Target, a YdhG-like domain-containing protein: MDGPTEDAVTDLFAPYTPAVRDLAVRTRALVRSLIPDATEEIDTNPPLLGYTYRPGTYKGLILAIMPRKAYLNVIFSKGVELLELDSVGLLEGTGRLARHVKVREPEQLDRPELRTLITAAAARTPRAD

Starting minibinder: MLEIEMKPGEKKDVYIEFDGKEYLVNINAKEDGEIALFIFNEFIDLIDESKFTKKNSYKVIEEALIIYEEEQ

All structures and binding outcomes here are computed predictions, with no experimental measurements behind them.

## Design 1: E34->I

In strand 3, binder E34 rests against target Y58 and K59 and forms a salt bridge with K78. Is E34->I beneficial, detrimental or neutral?

Prediction: Beneficial, and this becomes the current lead. Isoleucine gives up the salt bridge but still touches target Y58 and K59. A nonpolar side chain may suit the tyrosine ring and the lysine's carbon chain better than an acid does.

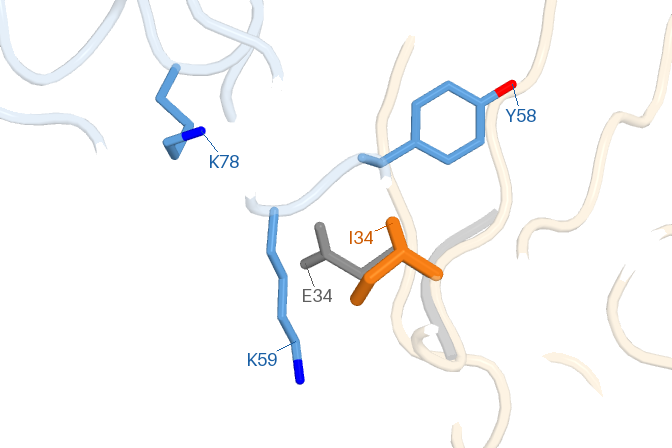
E34->I, with the old side chain in gray, the new one in orange, and target Y58, K59 and K78 in blue. Throughout, dashed lines are the polar contacts of just the one model drawn; the discussion ignores those that don't recur across predictions.

## Design 2: N26->H

Binder N26, in strand 2, lies against target P46. Would N26->H be preferred over the current lead?

Prediction: No, neither is expected to bind better. Histidine reaches target N45 as well as P46, but the added contact seems to be worth little.

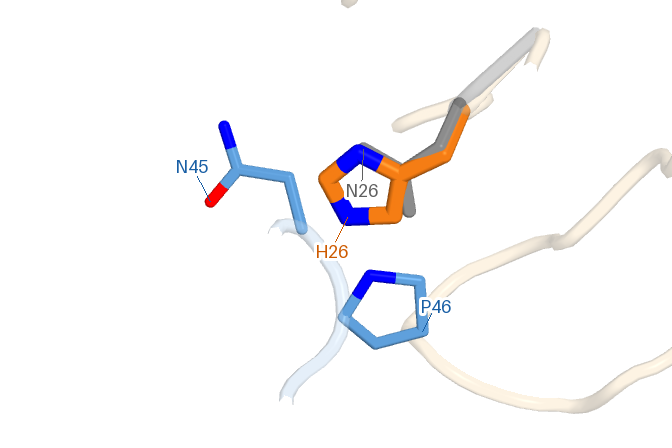
N26->H beside target N45 and P46.

## Design 3: F43->W/D45->N

In strand 4, binder F43 touches target I75 and A98, while binder D45 meets target R96. Could F43->W/D45->N cost the binder some grip?

Prediction: Yes, the modelled grip loosens greatly. Tryptophan adds contacts with target Y58 and L61, while asparagine only grazes R96. The larger ring may fit poorly, or the lost negative charge may matter; the paired change cannot separate these.

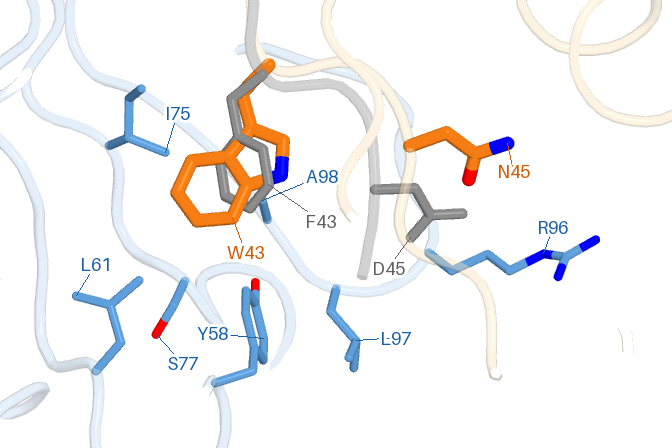
F43->W/D45->N among target Y58, L61, I75, R96 and A98.

## Design 4: N26->L

The current lead still has N26 against target P46. Which label fits N26->L: beneficial, detrimental or neutral?

Prediction: Neutral, so the lead stays. Leucine touches target N45 and P46, as histidine does, suggesting that this position is fairly indifferent to polarity.

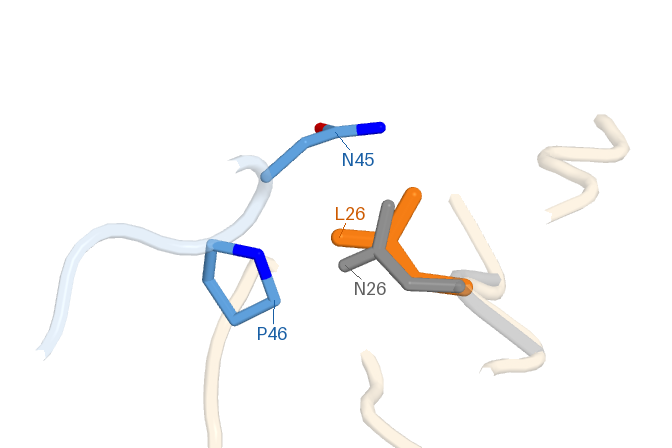
N26->L next to target N45 and P46.

## Design 5: A29->L/F40->E

Binder A29, in strand 2, grazes target Y58, and binder loop residue F40 hydrogen-bonds through its backbone to target R68. Would A29->L/F40->E engage the target better than the current lead?

Prediction: Yes, it is predicted to bind better, and both mutations are carried forward. Leucine makes no lasting target contact, and glutamate only brushes target R68. Elsewhere, binder D45 gains a salt bridge with target R96. An acid near arginine could help, as could altered packing within the binder, but neither mutation can be credited alone.

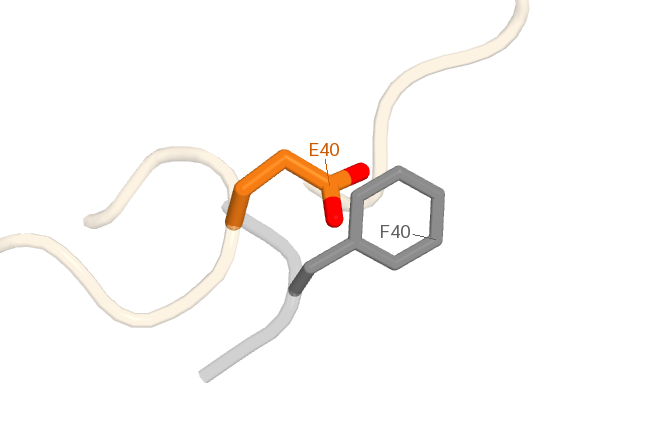
F40->E, with no target residue near enough to be drawn.

## Design 6: K30->Y

Binder K30, in strand 2, forms a salt bridge with target D43 and lies along G56, T57 and Y58. Could K30->Y weaken the binder's hold?

Prediction: Yes, the computed hold is far weaker. Tyrosine touches target T57, Y58 and L61, but the salt bridge is gone, the binder shifts position, and its K11 loses hydrogen bonds to target T44. The charge pair probably helps keep the partners aligned.

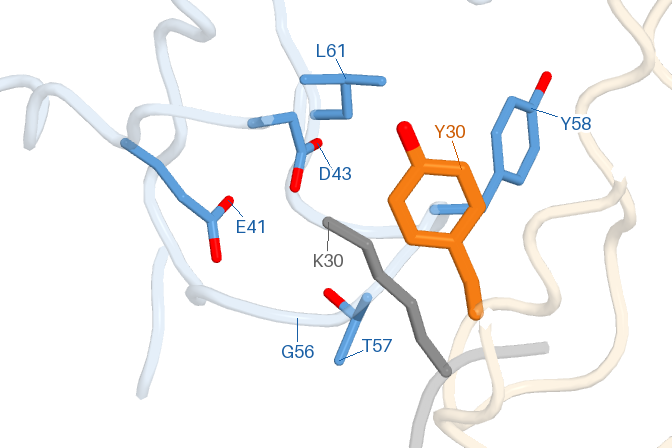
K30->Y with target D43, G56, T57, Y58 and L61.

## Design 7: K11->R/E40->V

Binder K11, in strand 1, forms a salt bridge with target D43 and hydrogen-bonds to the backbone and side chain of T44. Binder E40 brushes target R68. Is K11->R/E40->V beneficial, detrimental or neutral?

Prediction: Detrimental. Arginine keeps the salt bridge and backbone bond but misses the side chain of target T44, while valine scarcely reaches R68. Either the lost bond or the lost acid could be responsible.

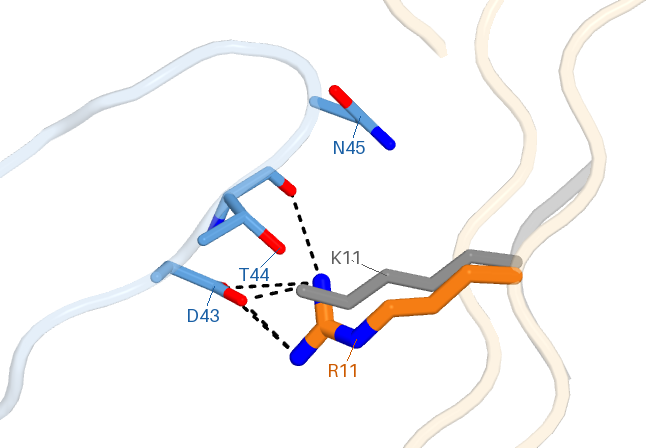
K11->R facing target D43, T44 and N45.

## Design 8: K11->H/F43->I

Binder K11 engages target D43 and T44, and binder F43 sits against target I75 and A98. Would K11->H/F43->I be preferred over the current lead?

Prediction: No, the lead is expected to bind better. Histidine trades the salt bridge and hydrogen bonds for contact with target N45, and isoleucine keeps A98 but loses I75. Both replacements may be too short for their roles.

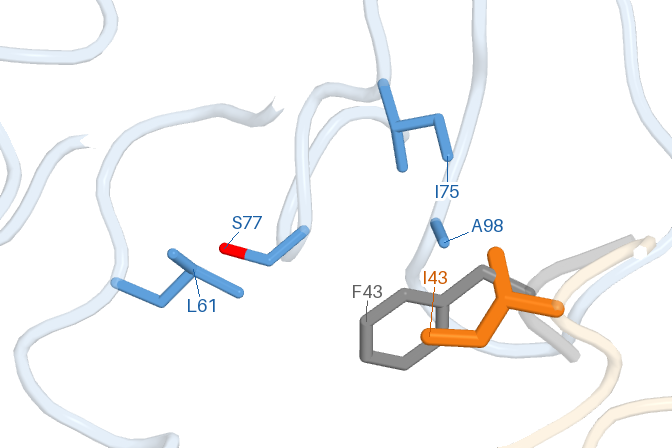
F43->I near target L61, I75, S77 and A98.

## Design 9: I44->Q

Binder I44, in strand 4, only skims target G95, R96 and A98. Could I44->Q cost the binder some grip?

Prediction: No, the modelled grip stays about the same, and the lead is unchanged. Glutamine hydrogen-bonds to target T94 and the G95 backbone, and its own backbone bonds to that of R96. These bonds may merely repay the cost of taking polar groups out of water.

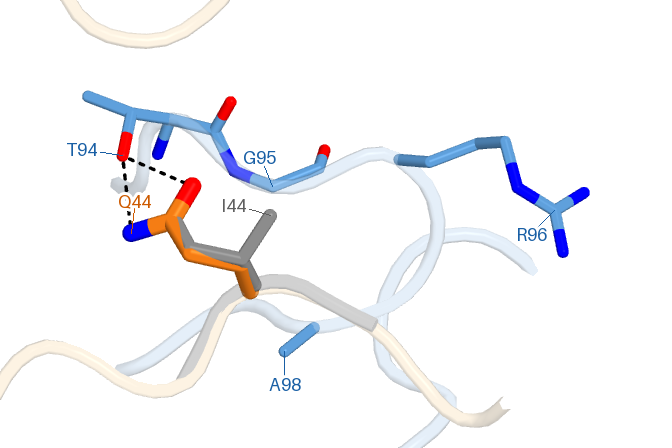
I44->Q alongside target T94, G95, R96 and A98.

## Design 10: L46->K/Y68->Q

Binder L46, in strand 4, nestles against target Y58 and S77, while Y68 in the binder's helix has no lasting target contact. Is L46->K/Y68->Q beneficial, detrimental or neutral?

Prediction: Detrimental. Lysine hydrogen-bonds to target S77 and the Y58 backbone and reaches L97, while glutamine bonds to T94. Partly burying a charge may cost more than these bonds return, though the lysine is not tested alone.

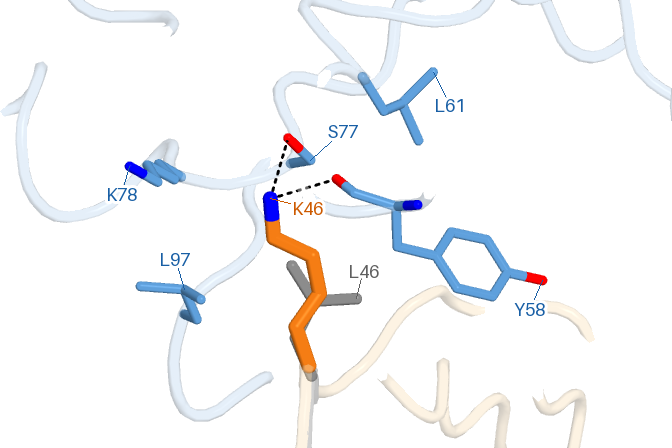
L46->K amid target Y58, L61, S77, K78 and L97.

## Design 11: D32->E

Binder loop residue D32 touches target T57 and K59 and hydrogen-bonds to the backbone of Y58 and K59. Would D32->E be favored over the current lead?

Prediction: No, the lead is predicted to bind far better. Glutamate keeps those hydrogen bonds but leans on target T57 and Y58. Its extra carbon may strain a close fit, although the contacts hardly explain so large a loss.

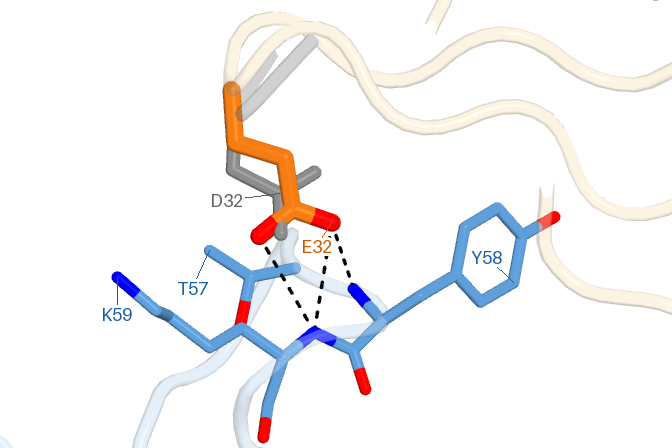
D32->E beside target T57, Y58 and K59.

## Design 12: E42->K

Binder E42, in strand 4, makes glancing contact with target H100. Could E42->K loosen the binder's grip?

Prediction: No, the computed grip tightens, and this becomes the current lead. Lysine only brushes target R68, N73 and H100, but binder D45 gains contact with target G95 and L97 and a hydrogen bond to the A98 backbone. The benefit may be indirect, through better seating of strand 4.

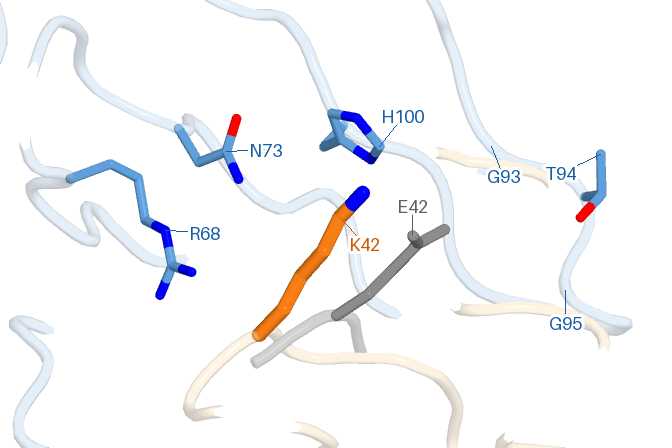
E42->K near target R68, N73 and H100.

## Design 13: I34->F/F43->V

Binder I34 rests on target Y58 and K59, and binder F43 on target I75, S77 and A98. Which label fits I34->F/F43->V: beneficial, detrimental or neutral?

Prediction: Strongly detrimental. The new phenylalanine touches only target Y58, and valine loses S77. Binder D32 also gives up some contact with target K59. Both sites stay nonpolar, so a mismatch in size or shape at either is plausible.

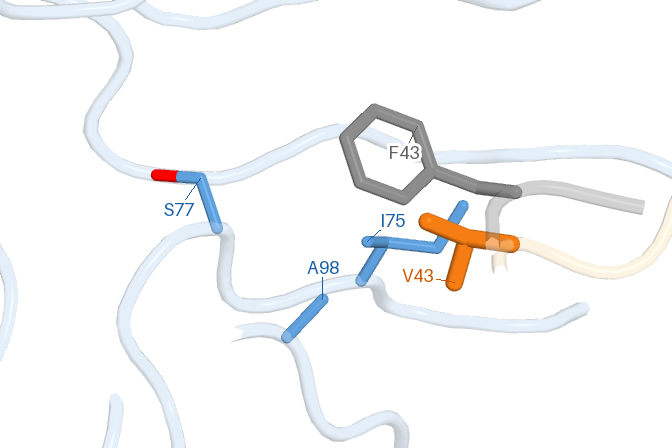
F43->V opposite target I75, S77 and A98.

## Design 14: N26->T

Binder N26 continues to touch target P46. Would N26->T be preferred over the current lead?

Prediction: No, their predicted binding is about equal, and the lead stays. Threonine hardly reaches target N45 and P46, and the model also loses the salt bridge from binder K30 to target D43 without evident cost. As with histidine and leucine, position 26 appears tolerant.

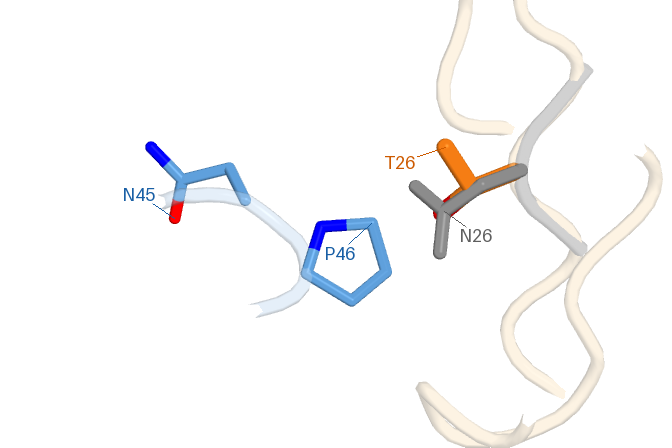
N26->T with target N45 and P46.

## Design 15: K42->L

Binder K42 lightly touches target R68, N73 and H100. Could K42->L cost the binder some of its hold?

Prediction: Yes, the modelled hold weakens. Leucine settles against target R68, but binder D45 loses contact with target G95 and L97. This suggests that lysine offers something beyond removal of the original acid, perhaps by positioning the strand.

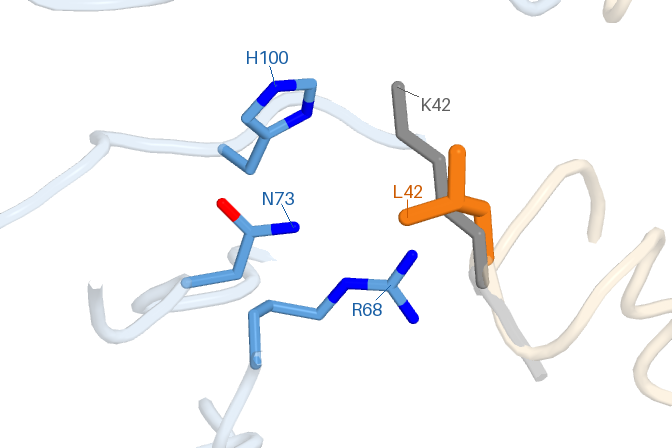
K42->L beside target R68, N73 and H100.

## Design 16: N28->I/N41->E

Binder N28, in strand 2, hydrogen-bonds to the backbone of target N45. Binder loop residue N41 touches target P46 and bonds through its backbone to R68. Is N28->I/N41->E beneficial, detrimental or neutral?

Prediction: Detrimental, by a wide margin. Isoleucine exchanges the hydrogen bond for contact with target Y58, while glutamate keeps its predecessor's contacts. The missing bond is a plausible cause, but the new charge could also contribute.

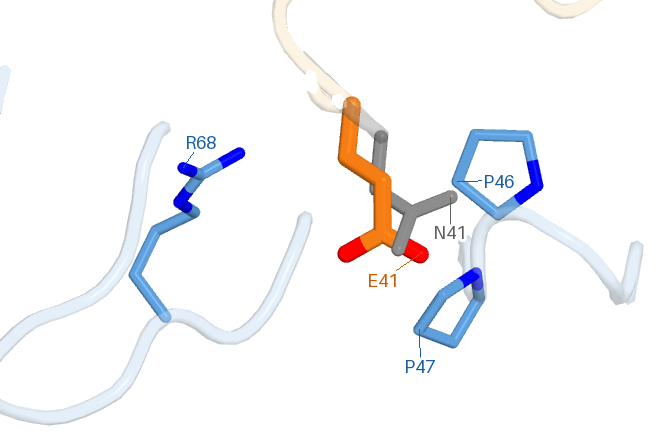
N41->E next to target P46, P47 and R68.

## Design 17: F43->Y

The ring of binder F43 lies against target I75, S77 and A98. Would F43->Y engage the target better than the current lead?

Prediction: No, the lead is expected to bind far better. Tyrosine keeps target I75 and A98 but loses S77. Its hydroxyl may be hard to accommodate in this largely nonpolar patch. A need for phenylalanine's particular shape would also fit the losses in the designs carrying tryptophan, isoleucine or valine here.

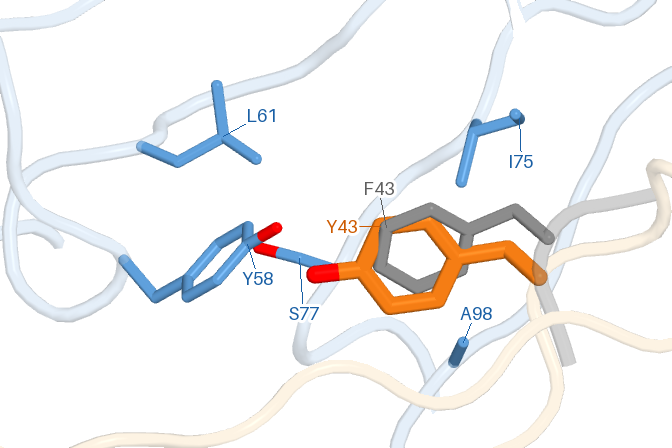
F43->Y among target Y58, L61, I75, S77 and A98.

## The best design

The best design carries A29->L/E34->I/F40->E/E42->K. It is predicted to bind far better than the start, and its interface is modelled with confidence.

Final sequence: MLEIEMKPGEKKDVYIEFDGKEYLVNINLKEDGIIALFIENKFIDLIDESKFTKKNSYKVIEEALIIYEEEQ

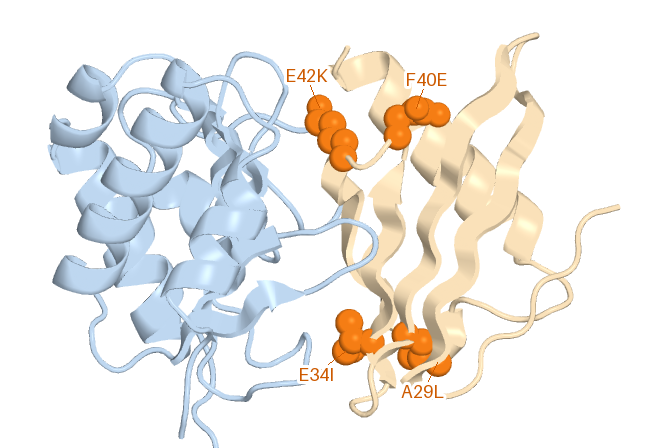
The whole final complex, with the target in pale blue, the binder in pale orange, and side chains that differ from the start as orange spheres.

## What this target wants

The predictions favor nonpolar side chains of the right shape on the binder's strands: phenylalanine at 43 against target I75, S77 and A98, and isoleucine at 34 against target Y58 and K59. Binder A36 and L46 also cover target Y58, and binder F38 meets target P46, L48 and M66, though none of these three is tested alone.

Among polar residues, they favor lysine at binder position 30 near target D43, the short acid aspartate at 32 against the backbone of target Y58 and K59, and lysine at 42. Paired mutations give less certain support to binder K11, N28 and D45, and to L29 together with E40.

The models disfavor replacing binder F43, even with tyrosine, as well as lengthening D32, putting tyrosine at 30 or leucine at 42, and possibly burying a charge at 46. The changes tried at binder positions 26 and 44 bring no predicted gain, even when they add contacts.